User: My target is a response regulator receiver protein from Desulfonatronovibrionaceae, and my design is a 92-residue minibinder.

Target sequence: MARVLIVEDSVFQRTILKRIVQQSGHEAVEAASGREGLRKIDELQPDLILLDLLMPDINGFQVLQVLESKHVKTPVVVVTADVQETTRQKCQEHGVVELVNKPVNDEKMFEVLNNHLGSR

Starting design: SEEAERKERAENVRLLRQRYHGLMDKLDSGEIRAAILEIEFKVTPGPNADEHMEELKKLSEAFKADVNKKFGSKASVTFEGKKLTLEVDLFQ

Folding the sequences together gives this model.
């Protein structure tokens, strides 16, 4: 059992992701904003972060920049509706371990969670 | 069977997710300005039906919270029995 932090401002989408994480046998912790996400990363030391890029307070790239500056090693999976190649390149430059397109397929997300939590 | 129940629950969640994303994409793009969405969920009677209904109620309330946050009084979401209804009218 691992702790997965979900950083997503949509109540519905966060609830769906929580359901998927719990069905995978892991603990889900929620953050409704980028700032709340950063606070909980520091407080809880999650084993994996599911991060939306498009949030109203600070965007997901700003979160990634803060994590880099603090040398946080926690793997980050980006879940986003933005499929542009420039977005993909920027995620890779920030060390994002995987980018998943919205709407999230359950089977894909189970695979992603297993790939980044199963051996740890 | 437990497998049949798990598949039934997954199908309800998939249906809700698919209809939500399809509708919200069209409303966000301005392709449409008004819509009615109705989803009737399948819940087979049995020892786990109450738990299944409670899960659908939680998902429906989360759905409603996002709709209310985004559209306010221009939309409404109700969940009664096994049926979720969304009405949105951005012209008002």
């Amino acid at each position: 059992m691992a702790r997965v932090l979900i950083v997503e401002d949509s109540v519905f989408q966060r609830t769906i992701l929580k359901r998927i994480v719990q069905q995978s046998g892991h603990e889900a912790v929620e953050a409704a904003s980028g700032r709340e996400g950063l606070r909980k990363i520091d407080e809880l030391q999650p084993d994996l972060i599911l991060l939306d890029l498009l949030m109203p307070d600070i965007n997901g790239f700003q979160v990634l920049q803060v994590l880099e500056s603090k040398h946080v090693k926690t793997p980050v999976v980006v879940v986003t509706a933005d499929v542009q190649e420039t977005t993909r390149q920027k995620c890779q430059e920030h060390g994002v371990v995987e980018l998943v397109n919205k709407p999230v397929n359950d089977e894909k997300m189970f695979e992603v969670l297993n790939n980044h939590l199963g051996s740890r | 069977s437990e497998e049949a129940e798990r598949k039934e629950r997954a199908e309800n969640v998939r249906l809700l997710r698919q209809r939500y994303h399809g509708l919200m994409d069209k409303l966000d793009s301005g392709e449409i300005r008004a819509a009615i969405l109705e989803i009737e969920f399948k819940v087979t009677p049995g020892p786990n039906a109450d738990e299944h209904m409670e899960e659908l109620k939680k998902l429906s309330e989360a759905f409603k919270a996002d709709v209310n946050k985004k559209f306010g009084s221009k939309a409404s979401v109700t969940f009664e029995g096994k049926k979720l209804t969304l009405e949105v009218d951005l012209f008002q």

How does the design sit on the target?

Reply: Every structure and binding outcome here is a prediction, with no experimental measurement behind it. Two binder helices meet the target, and binder L16, R17, Y20, A62, F63 and D66 gather around target F12.

On helix 1, R17 also reaches target I16, V104 and D106, while V13 touches target R19 and H21 touches target P103. On helix 2, A62 and A65 rest against target V11, and D66 hydrogen-bonds to target S10 and the adjoining backbone. Binder E55 and K69 form salt bridges with target R19 and D9, respectively.

User: In which direction does the first step, L16F with E55M, push binding?

Reply: Binder L16 touches target F12, and E55 pairs with target R19. Predicted binding goes downward, so the start remains the current lead. The variant has no reliable placement on the target. Methionine cannot keep the salt bridge, and phenylalanine may crowd target F12, but the two effects cannot be separated.

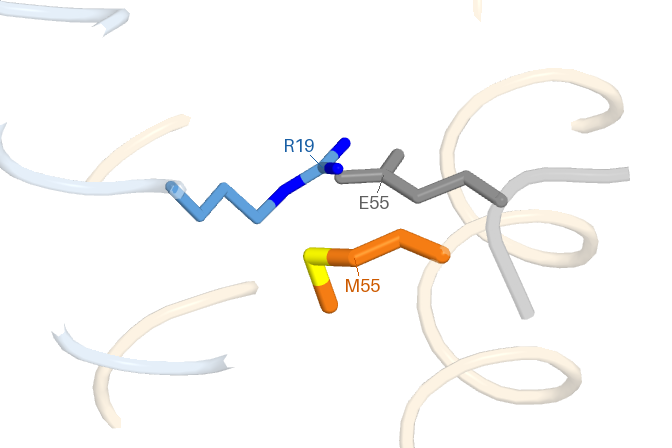
Binder edit E55M is shown near target R19, with the old side chain in gray, the new one in orange and the target residue in blue. Dashes in these pictures mark polar contacts in a single prediction; the text follows the consensus of the predictions, so the two can differ.

User: Is Y20F with H21K expected to enhance or reduce affinity?

Reply: Binder Y20 lies against target F12, and H21 against target P103. The pair is expected to reduce it. The binder's position becomes uncertain, so contacts cannot tell us whether losing the hydroxyl or the histidine ring matters more.

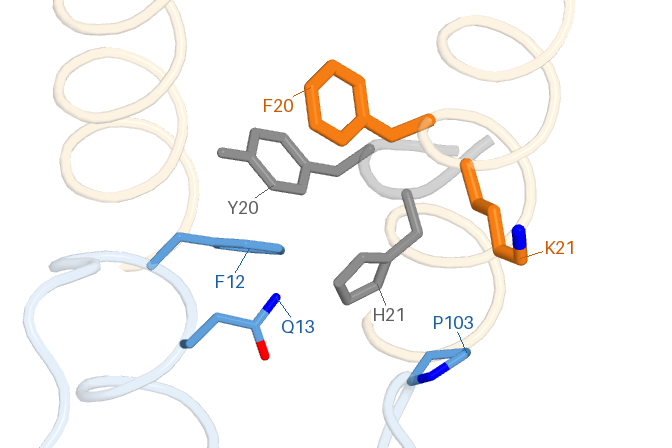
Binder edits Y20F and H21K are shown with target F12, Q13 and P103.

User: I'm worried H21K alone might wreck binding. Should I be?

Reply: This step replaces only the histidine resting on target P103. Yes, binding is predicted to worsen, and no clear bound arrangement emerges. In this design, a flat ring may suit the proline better than a flexible, charged chain does.

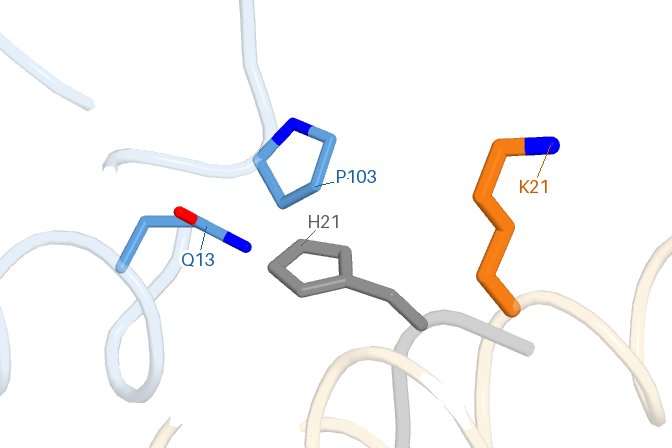
Binder edit H21K is shown with target Q13 and P103.

User: Does R14M reduce affinity for the target?

Reply: Binder R14, on helix 1, has no consistent contact with the target. Yes, the edit reduces predicted affinity. The model cannot place this variant with confidence, and the starting contacts don't explain the loss.

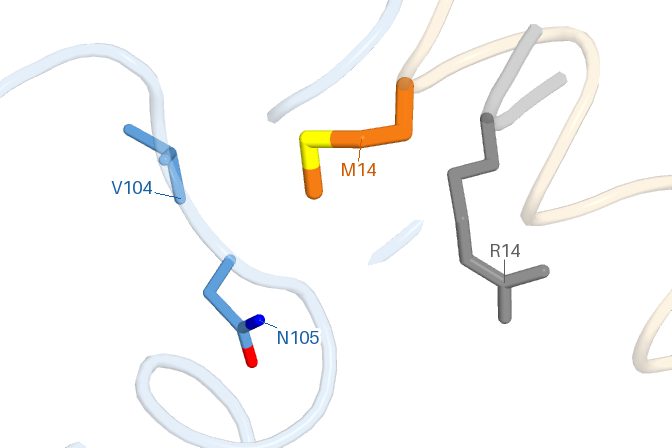
Binder edit R14M is shown with target V104 and N105.

User: I was wondering whether H21K with K69A makes this a weaker binder.

Reply: Binder H21 touches target P103, while K69 holds target D9 through a salt bridge and a backbone hydrogen bond. Yes, it is modelled as weaker, with no dependable pose. Alanine can make neither bond, but H21K is unfavorable by itself, so K69A's share is unclear.

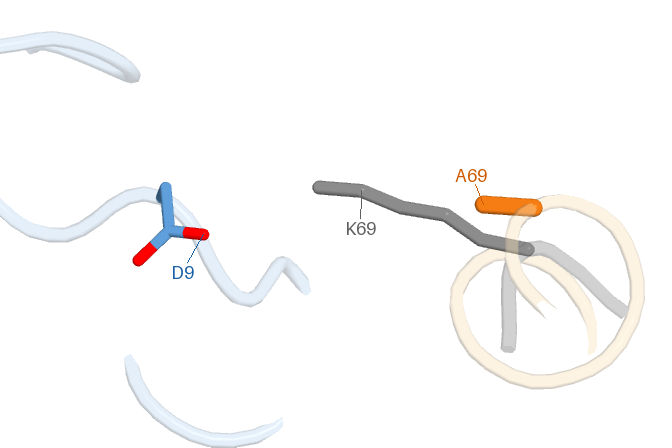
Binder edit K69A is shown with target D9.

User: Briefly: R17Q plus H21K, and binding?

Reply: Binder R17 touches target F12 and I16, hydrogen-bonds to the target V104 backbone and pairs with target D106. Binder H21 meets target P103. The pair greatly improves predicted binding and becomes the current lead.

Q17 gives up the salt bridge, keeps the other contacts and adds target P103, which K21 also touches. Binder V13 shifts from target R19 to I16, and binder L59 gains contact with target F12 as Y20 loses it. Since H21K alone is unfavorable, R17Q appears to make the difference, at least alongside K21. The shorter, neutral glutamine may fit this largely nonpolar patch better while still bonding to the backbone.

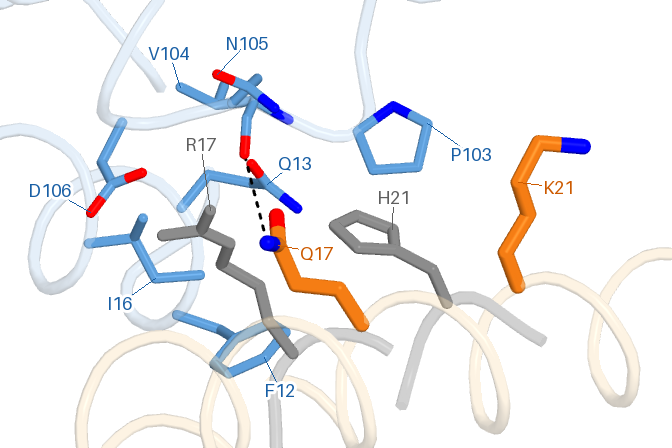
Binder edits R17Q and H21K are shown with target residues including F12, I16, P103, V104 and D106.

User: Which way does A65F with D66Q push binding?

Reply: In the current lead, A65 has no steady partner. Binder D66 nestles against target S10, V11 and F12, hydrogen-bonding to the serine and to the backbone of the other two. Predicted binding goes sharply downward, and the pose becomes uncertain. Aspartate is well suited to capping the exposed backbone at the start of a helix, a fit that the longer, neutral glutamine probably loses. The bulky phenylalanine could also contribute.

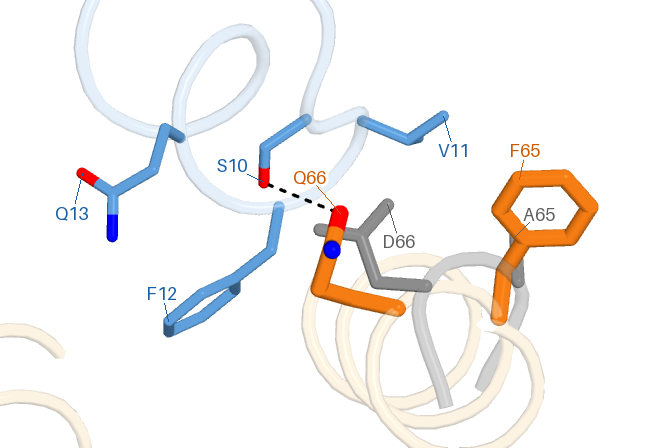
Binder edits D66Q and A65F are shown with target S10, V11, F12 and Q13.

User: Is R6E with Q17M expected to be affinity-enhancing or affinity-reducing?

Reply: Binder R6, on helix 1, makes no lasting target contact, while Q17 touches target F12, I16 and P103 and bonds to the V104 backbone. The pair is expected to be strongly reducing, with no trustworthy placement. Methionine cannot donate that hydrogen bond, which is a plausible cause, though the charge reversal at binder position 6 may matter too.

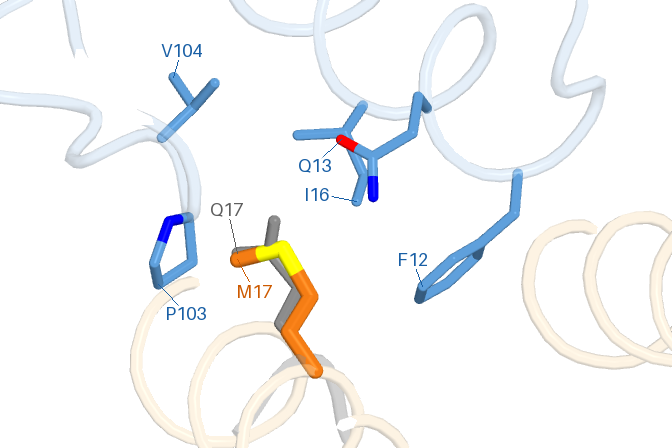
Binder edit Q17M is shown with target F12, Q13, I16, P103 and V104.

User: Should I worry that F63L might wreck binding?

Reply: Binder F63, on helix 2, presses against target F12. No, the edit is predicted to enhance binding, and it joins the current lead. L63 keeps that contact, and binder Y20 regains target F12 while D66 stops packing against it. The smaller leucine may leave the target's ring more room between the binder helices.

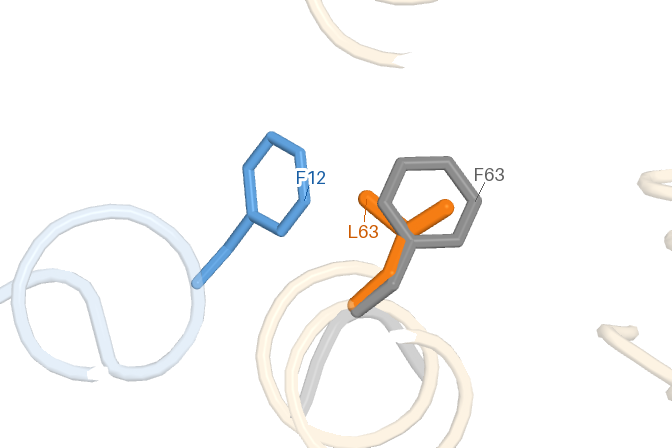
Binder edit F63L is shown with target F12.

User: Does L16Y with Y20E reduce affinity?

Reply: Binder L16 and Y20 both sit against target F12. Yes, computed affinity falls a long way. Y16 still meets that ring, but E20 only grazes it. Binder L59 also loses target I16, and A62 loses target T15. An added hydroxyl and a charge probably suit this hydrophobic pocket poorly, though neither edit is tested alone.

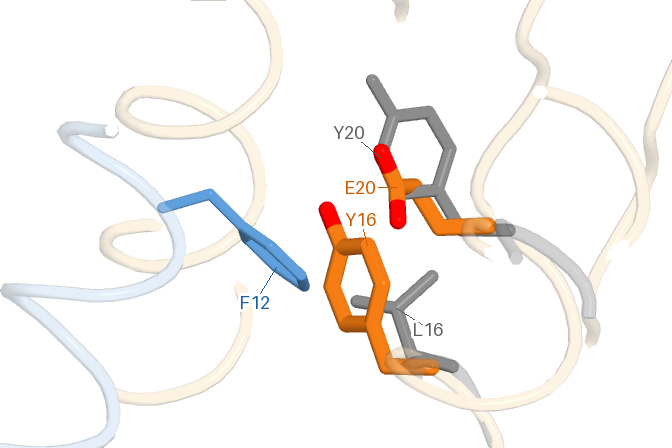
Binder edits L16Y and Y20E are shown with target F12.

User: Could you tell me if Y20A with A65I makes a weaker binder?

Reply: Binder Y20 contacts target F12, and A65 now contacts target V11. It is predicted to be about equivalent, so the current lead stays. A20 has no regular contact, while I65 still touches target V11. Either the ring at binder position 20 is dispensable or the larger isoleucine makes up for its loss.

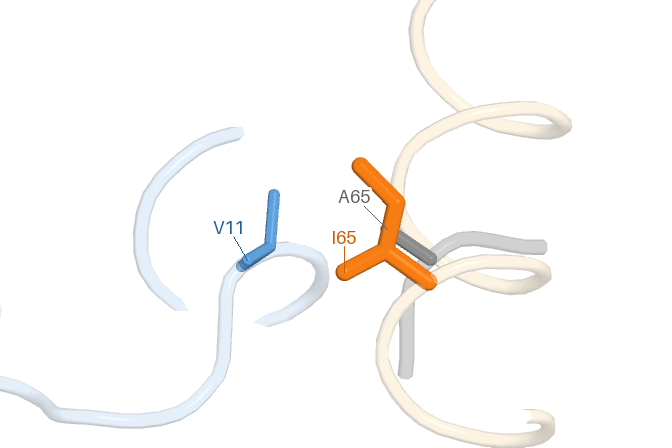
Binder edit A65I is shown with target V11.

User: Briefly: R14L plus Q17F, and binding?

Reply: Binder R14 now brushes target N105, and Q17 bonds to the target V104 backbone amid F12, I16 and P103. The pair impairs predicted binding. L14 reaches target P103, and F17 spreads over target F12, Q13, I16, K102 and P103. However, the hydrogen bond is gone, and binder L59 loses target I16. Together with the Q17M step, this suggests that nonpolar contact cannot replace that bond, although both steps include a second edit.

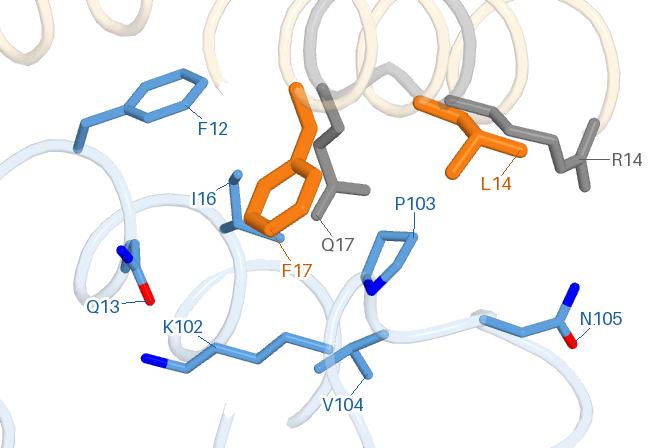
Binder edits Q17F and R14L are shown with target residues including F12, I16, P103, V104 and N105.

User: In which direction does L59R push binding?

Reply: Binder L59, on helix 2, lies against target F12 and I16. Modelled binding goes steeply downward, with no convincing bound pose. A long, charged side chain probably fits badly against these hydrophobic residues, and nearby target R19 may repel it.

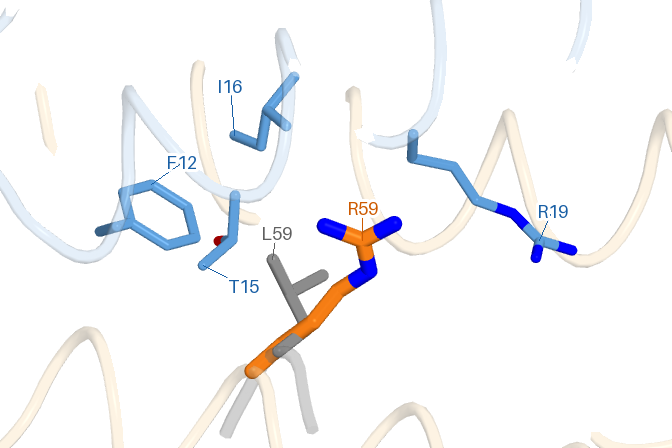
Binder edit L59R is shown with target F12, T15, I16 and R19.

User: Is L59Q expected to enhance or reduce affinity?

Reply: It replaces the same leucine beside target F12 and I16, and is expected to reduce affinity. Q59 only skims target F12 and T15, and binder Y20 loses target F12. Glutamine costs less than arginine, but both results suggest that this position needs a nonpolar side chain.

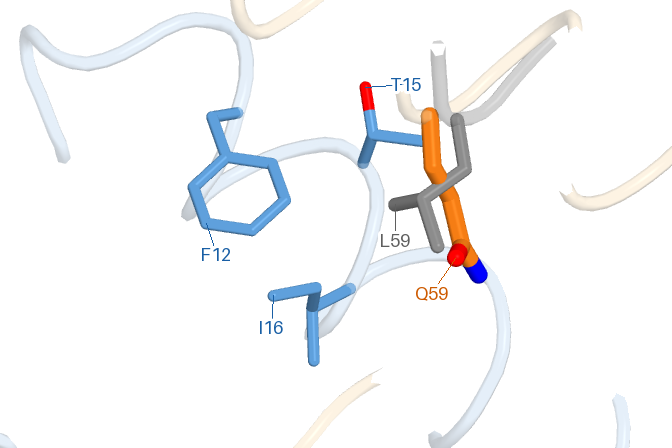
Binder edit L59Q is shown with target F12, T15 and I16.

User: I'm worried L63Y might wreck binding. Should I be?

Reply: Binder L63 sits against target F12. Yes, binding is predicted to worsen greatly. Y63 still touches that ring, binder A62 gains contact with it, and binder K69 bonds to the target D9 backbone. But binder Y20, L59 and A62 lose target F12, I16 and T15, respectively. With leucine favored over both phenylalanine and tyrosine, aromatic bulk here likely disturbs the surrounding fit.

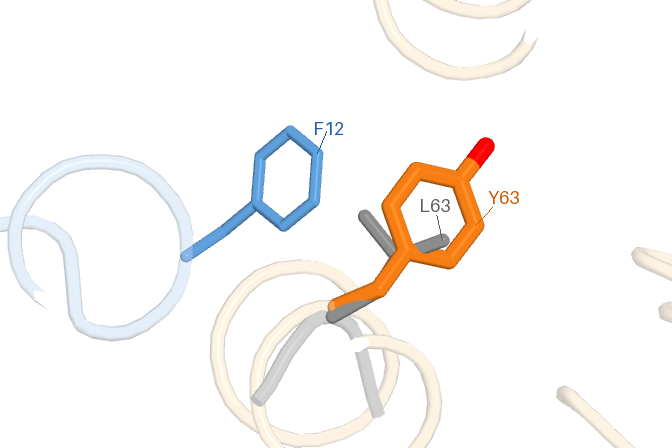
Binder edit L63Y is shown with target F12.

User: Does R14M with Y20F reduce affinity?

Reply: Binder R14 only just reaches target N105, and Y20 rests on target F12. No, the pair raises predicted affinity and becomes the current lead. M14 lies against target P103 and N105, F20 keeps target F12, and binder A10 gains target D106.

Methionine may give the target loop a better surface to rest on, while phenylalanine keeps the pocket nonpolar. Neither can take sole credit. On the starting design, R14M alone and Y20F with H21K are both predicted losses, so the benefit seems to depend on the surrounding residues.

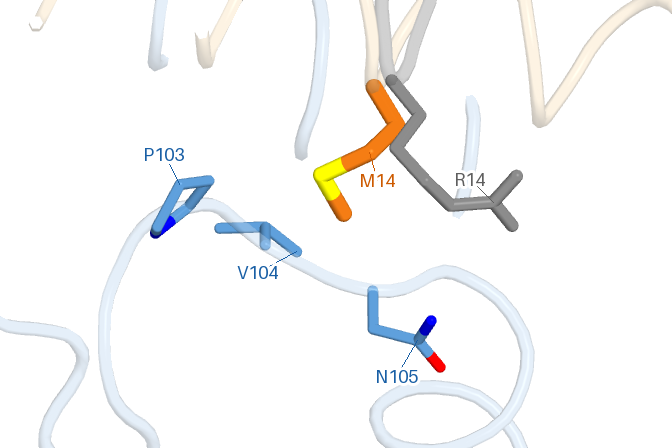
Binder edit R14M is shown with target P103, V104 and N105.

User: Which design comes out best overall?

Reply: It is the one carrying R14M, R17Q, Y20F, H21K and F63L. It is predicted to bind far better than the start, with a confidently modelled interface.

Final design: SEEAERKERAENVMLLQQRFKGLMDKLDSGEIRAAILEIEFKVTPGPNADEHMEELKKLSEALKADVNKKFGSKASVTFEGKKLTLEVDLFQ

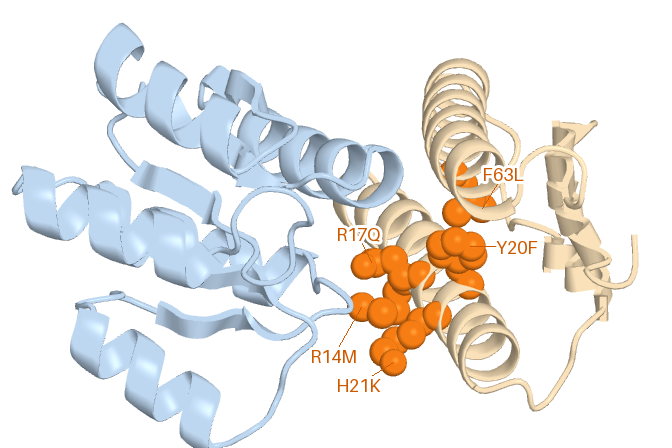
The final complex is shown with the target in pale blue, the binder in pale orange and the side chains that differ from the start as orange spheres.

User: What does this target want from a binder?

Reply: The predictions favor a hydrophobic pocket around target F12, formed by binder L16, F20 and L63, with leucine nearby at 59. Position 20 has some latitude, since alanine is tolerated there alongside I65. Methionine at binder position 14 suits the target's P103 and N105 loop, though it is favored only in company with the other final edits.

They also favor compact polar side chains that bond to the target backbone: binder Q17 to target V104, and binder D66 to target V11 and F12, with a further bond to S10. Around these, binder A62 and A65 cover target V11, V13 meets target I16, and E55 keeps its salt bridge with target R19.

The clearest things to avoid are polar or charged residues at binder position 59 and aromatic rings at 63. With less certainty, because the edits come in pairs, the predictions also disfavor making the pocket more polar, dropping the E55 salt bridge, or trading the hydrogen bonds of Q17 and D66 for larger or greasier side chains.